# Shaping a minibinder against a DsbA family protein

The target is a DsbA family protein from Streptomycetaceae, possibly one domain of it: MTDGSLPRLELWCELQCPDCRTALDDIRALRAAYGDALTVELRHFPLEKHKHAFAAAQAAEEAFVQGRGWPFVEAVLARVEELDRRGEALLLEVARELGLDAEEMDTALVDGRHTLVVDADQAEGKAIGVTGTPTYVVAGERLDGGKSQQGLRERIVAVLERHRAG

The starting design is a 76-residue minibinder: MTPEQFKRFDEVFARLFPLYQRMAAANPGGRTNLFRNYGGTPAPEAAAALTPAEQEEFDRLFAEYKEFRRLEDAEQ

Modelled complex:
């Protein structure tokens, strides 16, 4: 068996959360360090208190289907305060700016094609003890920053390196 | 939605969820691209995870589920 295989890193996230914007710095650093050996998966966890988080999660899923998921997530989180004010209008604007099919995204938000994926992610997150965002899961370990994200990147690296040798 | 509608919504999700998980686990792309559009055909490996009867049940329940979600969105 290969000794370079890394466990998948899951980021439990929602796009109306400012702390998830900060988590993207960790994702970028981890991708730079591990390259193609590391797979990072976005897992949706819309917080009920955030009015637009559910719609934003559906839009992100559509962006992943269209092949520009992470750029979409990064662009929306960079403008999280605008999302709070503008809702779906921002989501469609970001889609257009990225060259995505915004009309198809608008249709997807109406017809509910992504509702089950988002709700299923949230149910799975709750089942493994996710209570907030951002939360990382890697190799069965749930890691969150508590009151701050300090040291979170180092903790992720420690888990990854422990399992890299296996 | 009424309390009765919320209860039905939860029941529909509880029946959909395990079927969804089996399809997603069987799909090489995972959850992404499981369905290309509303009512589209899932990938062959995902479809093979369900019997024909289970696929019919999934299709019926998912249509009902999306209707509940549409009603909930309209109330916001």
């Amino acid at each position: 068996m290969t000794d370079g295989s890394l466990p998948r890193l899951e980021l439990w996230c929602e796009l109306q959360c400012p702390d998830c914007r900060t988590a993207l710095d960790d994702i970028r650093a981890l991708r730079a360090a591990y390259g193609d050996a590391l797979t990072v998966e976005l897992r949706h966890f819309p917080l009920e208190k955030h009015k637009h988080a559910f719609a934003a999660a559906q839009a992100a899923e559509e962006a992943f289907v269209q092949g520009r998921g992470w750029p979409f997530v990064e662009a929306v989180l960079a403008r999280v305060e605008e999302l709070d004010r503008r809702g779906e209008a921002l989501l469609l604007e970001v889609a257009r700016e990225l060259g995505l099919d915004a009309e198809e995204m608008d249709t997807a938000l109406v017809d509910g094609r992504h509702t089950l994926v988002v709700d299923a992610d949230q149910a799975e997150g709750k089942a493994i003890g996710v209570t907030g965002t951002p939360t990382y899961v890697v190799a069965g370990e749930r890691l969150d920053g508590g009151k701050s994200q300090q040291g979170l990147r180092e903790r992720i690296v420690a888990v990854l390196e422990r399992h890299r040798a296996g | 939605m009424t309390p009765e509608q919320f209860k039905r919504f939860d029941e529909v999700f509880a029946r959909l969820f395990p079927l969804y998980q089996r399809m997603a686990a069987a799909n090489p792309g995972g959850r992404t691209n499981l369905f290309r559009n509303y009512g589209g055909t899932p990938a062959p490996e995902a479809a093979a995870a369900l019997t024909p009867a289970e696929q019919e049940e999934f299709d019926r329940l998912f249509a009902e589920y999306k209707e509940f979600r549409r009603l909930e969105d309209a109330e916001q």

The site centers on a target helix bearing Thr115, Leu116, Asp119 and Ala120. The binder's first and third helices gather around Leu116, while a binder loop reaches a nearby acidic patch. All structures and binding effects here are computed, not measured.

## Variant 1: Phe17→Ile, Phe62→Met

Binder Phe17 rests on target Ala120 and Glu124, and binder Phe62 on target Leu116. These mutations are predicted to make binding neither tighter nor looser than at the start.

Ile17 reaches only Ala120, Met62 still covers Leu116, and binder Tyr65 gains hydrogen bonds. Other hydrophobic side chains seem tolerable here, but the starting design stays.

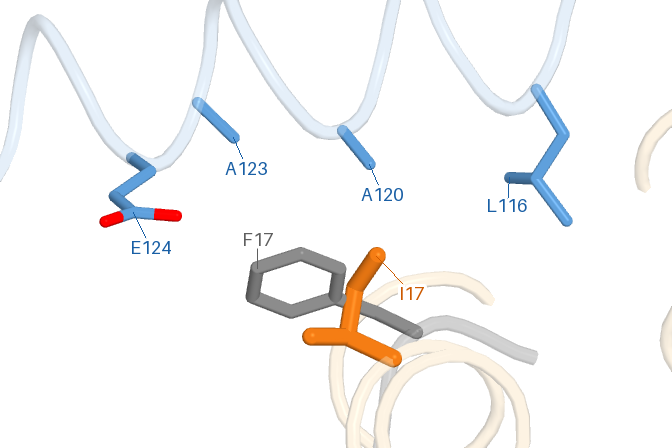
Phe17→Ile near target Ala120 and Glu124, with the old side chain gray, the new one orange and target residues blue. Throughout, dashed lines are the polar contacts of just the one model drawn; the text goes by what most predictions agree on, which may be fewer bonds.

## Variant 2: Phe13→Ile, Tyr38→Asn, Tyr65→Arg

Binder Phe13 spans target Leu116, Asp119, Ala120 and Ala123. Tyr38 grazes target Arg113, and Tyr65 lies on Thr115 and Leu116, hydrogen-bonding to Asp119. The mutations leave a weaker predicted binder and are dropped.

Ile13 touches only Asp119. Asn38 hydrogen-bonds to Arg113, and Arg65 pairs with Asp119, but binder Arg69 loses its own salt bridge there. Lost packing may outweigh the new polar contacts.

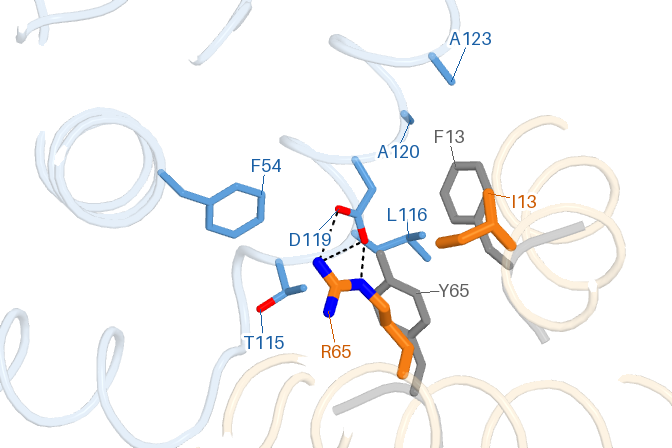
Tyr65→Arg and Phe13→Ile beside target Leu116, Asp119 and Ala120.

## Variant 3: Gln21→Leu, Tyr38→Phe

Binder Gln21 only brushes target Glu124, as Tyr38 does Arg113. Predicted affinity goes down, so the starting design remains.

Leu21 stays marginal, while Phe38 settles against target Glu104. Both mutations remove polar groups near charged residues, but the contacts do not clearly explain the loss.

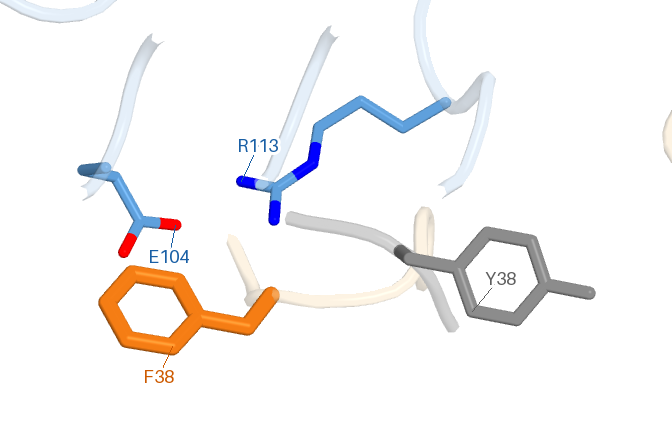
Tyr38→Phe near target Glu104 and Arg113, with the old binder laid onto the new pose.

## Variant 4: Tyr65→Glu, Arg69→Glu

Binder Tyr65 hydrogen-bonds to target Asp119. Arg69 forms a salt bridge with that aspartate and lies against target Phe54 and Thr115. The variant gains predicted affinity and becomes the best design so far.

Glu65 hydrogen-bonds to Thr115 and the Leu116 backbone, and Glu69 keeps the packing. The binder's Tyr38 and Gly39 also engage target Thr107 and Asp111, respectively. These gains may outweigh placing both glutamates near negative Asp119.

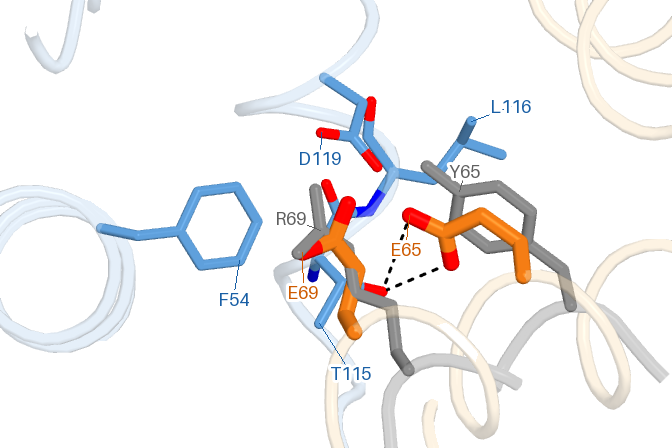
Tyr65→Glu and Arg69→Glu beside target Phe54, Thr115, Leu116 and Asp119.

## Variant 5: Phe13→Ala, Asn33→Ser

Binder Phe13 covers the target helix from Leu116 to Ala123, and Asn33 touches target Val65. According to the model, the pair likely diminishes binding greatly, and it is discarded.

No reliable bound arrangement emerges. Removing the broad aromatic ring is a plausible cause, though Ser33 may contribute.

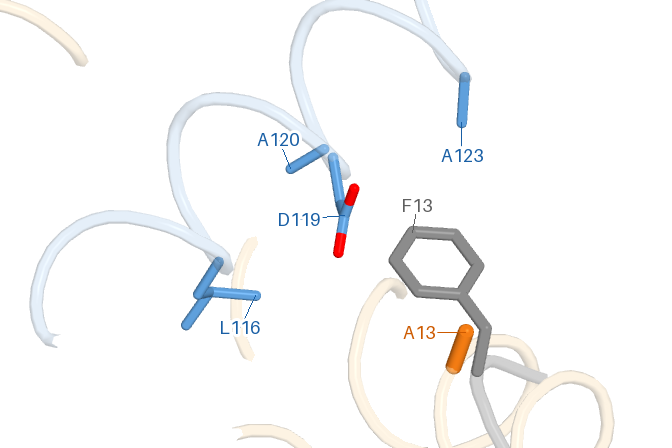
Phe13→Ala with target Leu116, Asp119, Ala120 and Ala123.

## Variant 6: Leu16→Ile, Glu65→Met, Lys66→Ala

Binder Leu16 contacts target Leu116, Glu65 hydrogen-bonds to Thr115 and the Leu116 backbone, and Lys66 touches Gly112. With these mutations, the binder is predicted to bind less avidly, so variant 4 stays.

All the new residues still touch the target, but Met65 cannot make glutamate's hydrogen bonds. The binder also shifts: its Arg31 loses target Glu41 as its Arg36 gains Glu61. Either disturbance could matter.

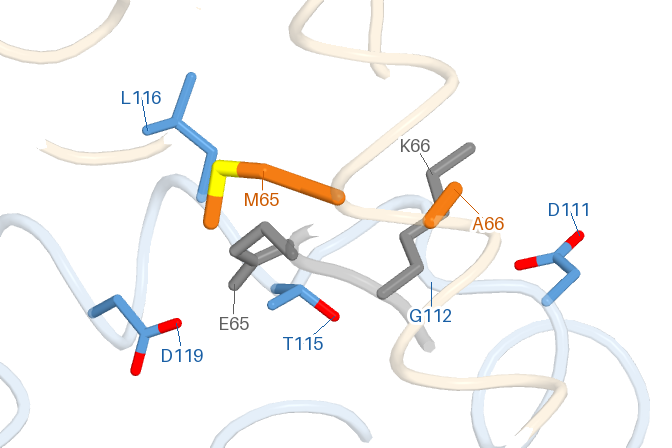
Glu65→Met and Lys66→Ala near target Gly112, Thr115 and Leu116.

## Variant 7: Phe13→Tyr, Tyr38→Gln

Binder Phe13 lies across target Leu116, Asp119, Ala120 and Ala123, while Tyr38 now rests on Thr107. The mutations are expected to make a looser binder than variant 4 and are not kept.

Gln38 retains Thr107, but Tyr13 loses Leu116 and Ala120. Even an added hydroxyl may unseat the ring, although this variant does not isolate that effect.

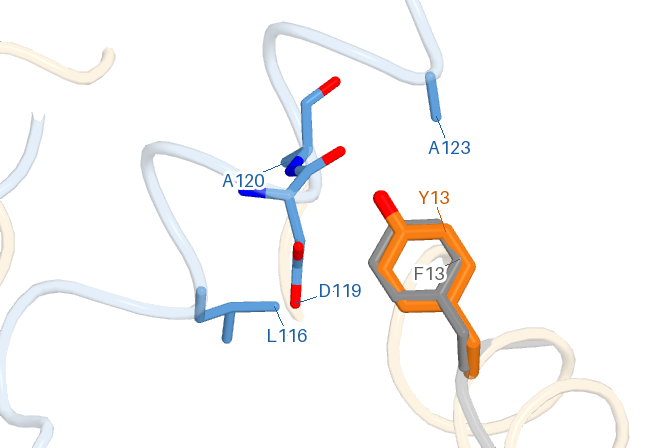
Phe13→Tyr beside target Leu116, Asp119, Ala120 and Ala123.

## Variant 8: Asn37→Gly, Ala53→Glu, Glu69→Arg

The backbone of binder Asn37 hydrogen-bonds to target Arg113, Ala53 makes no lasting contact, and Glu69 sits near Asp119. The mutations leave a stronger predicted binder, now the best design so far.

Arg69 replaces repulsion with a salt bridge to Asp119, while Glu65 keeps its hydrogen bonds. Gly37 preserves the backbone bond, Glu53 has no steady partner, and binder Phe13 slips off Leu116. The restored charge pair is an appealing explanation, but the mutations share the credit.

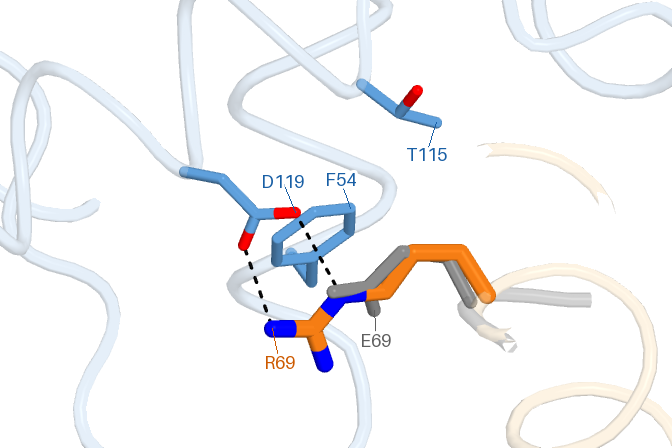
Glu69→Arg with target Phe54, Thr115 and Asp119.

## Variant 9: Arg31→Asn, Tyr38→His, Glu65→Tyr

Binder Arg31 forms salt bridges with target Glu41, Glu61 and Asp121. Tyr38 leans on Thr107 and Asp111, and Glu65 bonds to Thr115 and the Leu116 backbone. Computed affinity falls, and variant 8 stands.

Asn31 manages only a hydrogen bond to Asp121, His38 merely skims the surface, and Tyr65 trades glutamate's bonds for one to Asp119. Short, neutral asparagine probably suits the acidic patch poorly.

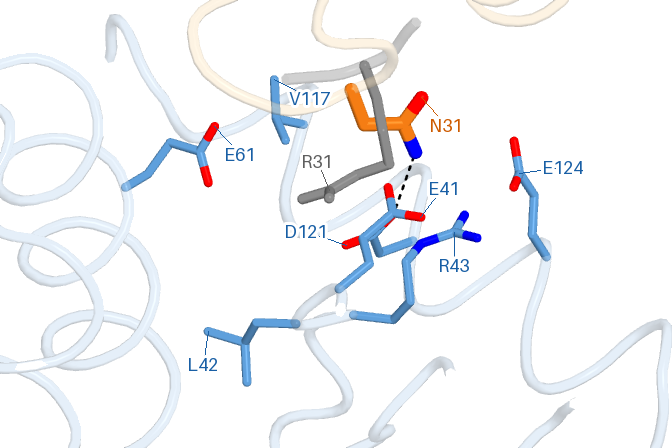
Arg31→Asn among target Glu41, Glu61 and Asp121.

## Variant 10: Arg69→Phe, Gln76→Tyr

Binder Arg69 pairs with target Asp119 and lies on Phe54 and Thr115, while terminal Gln76 touches Lys51. The variant loses predicted affinity and is set aside.

Both aromatic rings keep the packing, but the salt bridge disappears, as does binder Glu65's bond to the Leu116 backbone. Packing alone seemingly cannot replace these polar contacts.

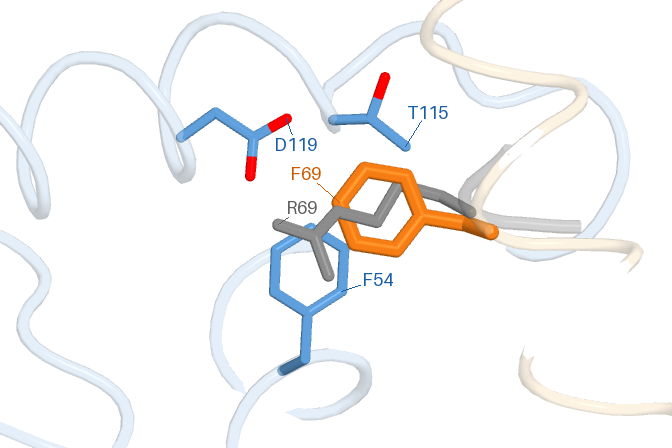
Arg69→Phe beside target Phe54, Thr115 and Asp119.

## Variant 11: Phe13→Asn, Arg31→Ser, Phe62→Met

Binder Phe13 covers target Asp119, Ala120 and Ala123, Arg31 engages the acidic patch, and Phe62 meets Arg113 and Leu116. The model suggests that binding is greatly diminished, so variant 8 remains.

The binder finds no convincing placement. Met62 was tolerated in variant 1, so suspicion falls on losing the Phe13 ring and the Arg31 charge together.

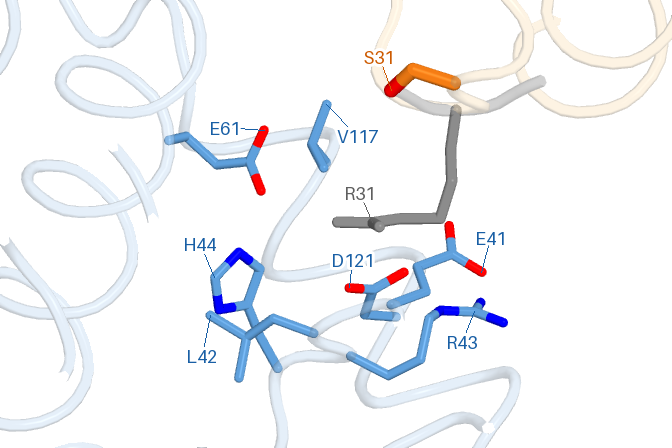
Arg31→Ser near target Glu41, Glu61 and Asp121, with the variant laid onto the earlier design's pose.

## Variant 12: Phe17→Ile, Gly37→Lys

Binder Phe17 touches target Ala120 and Glu124, and the Gly37 backbone bonds to Arg113. This binder is expected to hold the target less avidly and is not carried forward.

Ile17 again reaches only Ala120, Lys37 makes no stable contact, and binder Glu65 loses its bond to the Leu116 backbone. Since Ile17 was tolerated earlier, lysine is the likelier cause, perhaps repelled by Arg113.

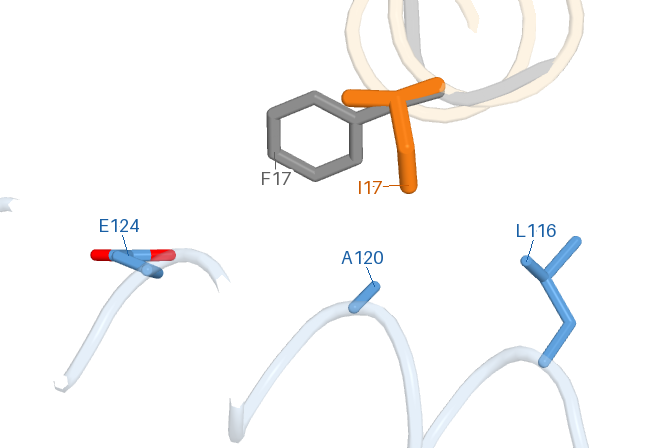
Phe17→Ile near target Leu116, Ala120 and Glu124.

## Variant 13: Glu65→Phe, Lys66→Leu, Gln76→Glu

Binder Glu65 bonds to target Thr115 and the Leu116 backbone, Lys66 touches Gly112, and Gln76 touches Lys51. The mutations are predicted to make a far looser binder than variant 8, which stays.

Phe65 packs without hydrogen-bonding, Leu66 retains Gly112, and Glu76 loses Lys51. As in variant 6, a nonpolar residue seems a poor substitute for Glu65, though Lys66 changes in both.

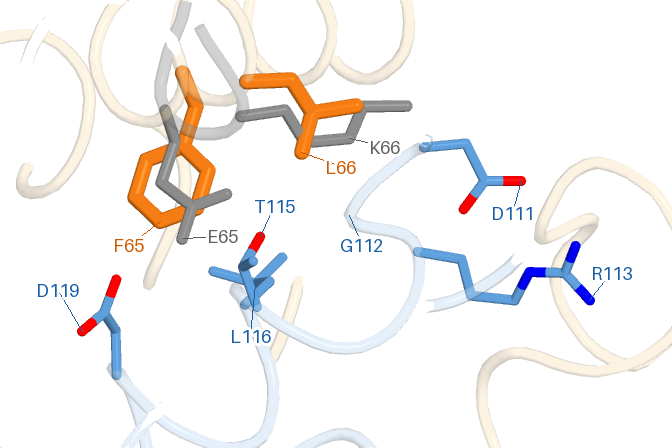
Glu65→Phe and Lys66→Leu beside target Gly112, Thr115 and Leu116.

## Variant 14: Phe35→Met, Tyr38→Arg

Binder Phe35 lies against target Leu116 and Val117, and Tyr38 against Thr107 and Asp111. The mutations leave an about equally good binder in the prediction, so variant 8 is retained.

Met35 makes only glancing contact. Arg38 keeps Thr107 and forms a salt bridge with target Glu104, but approaches positive Arg113. Gains and losses may cancel.

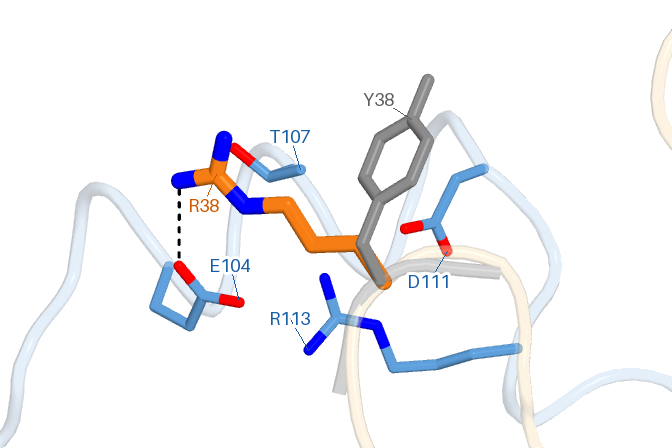
Tyr38→Arg among target Glu104, Thr107, Asp111 and Arg113.

## Variant 15: Tyr38→His, Gly40→Ala, Arg69→Phe

Binder Tyr38 rests on target Thr107 and Asp111, Gly40 grazes Arg113, and Arg69 pairs with Asp119. Predicted affinity drops sharply, and the mutations are discarded.

Ala40 now meets Arg113, but His38 scarcely engages the target. With Phe69, the salt bridge and binder Glu65's bond to the Leu116 backbone vanish again. Weakening the loop and helix contacts together may explain the large loss.

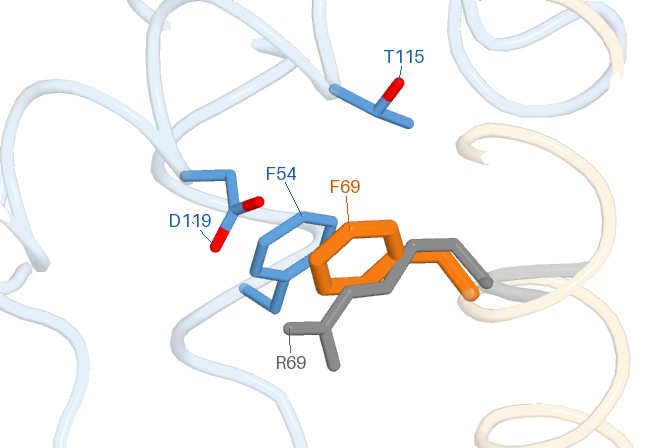
Arg69→Phe with target Phe54, Thr115 and Asp119.

## The final design

Variant 8 is the best overall, with a confidently modelled interface and far better predicted binding than the start: MTPEQFKRFDEVFARLFPLYQRMAAANPGGRTNLFRGYGGTPAPEAAAALTPEEQEEFDRLFAEEKEFRRLEDAEQ

It carries Asn37→Gly, Ala53→Glu and Tyr65→Glu, with position 69 back to arginine.

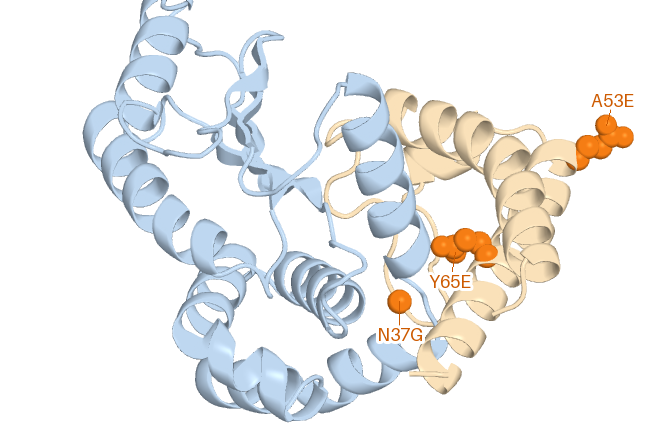
The final complex, with the target pale blue, the binder pale orange and side chains that differ from the start as orange spheres.

## What this target wants

The predictions favor hydrophobic cover over target Leu116, Val117 and Ala120, supplied by binder Phe13, Leu16, Phe17, Tyr20, Phe35, Phe58 and Phe62. Every variant replacing Phe13 fares worse, whereas Ile17 and Met62 are tolerated together on the starting design.

Around that core, they favor Arg31 at the acidic patch, Glu65 hydrogen-bonding to target Thr115 and the Leu116 backbone, and, alongside Glu65, Arg69 pairing with Asp119. In the binder loop, they favor backbone bonds from Gly37 and Gly39 to target Arg113 and Asp111, with tyrosine or possibly arginine at 38.

They argue against shrinking Phe13 or making it polar, neutralizing Arg31, putting lysine at 37 or histidine at 38, and using nonpolar residues at 65 or 69. Because the mutations always come in groups, each preference remains an inference.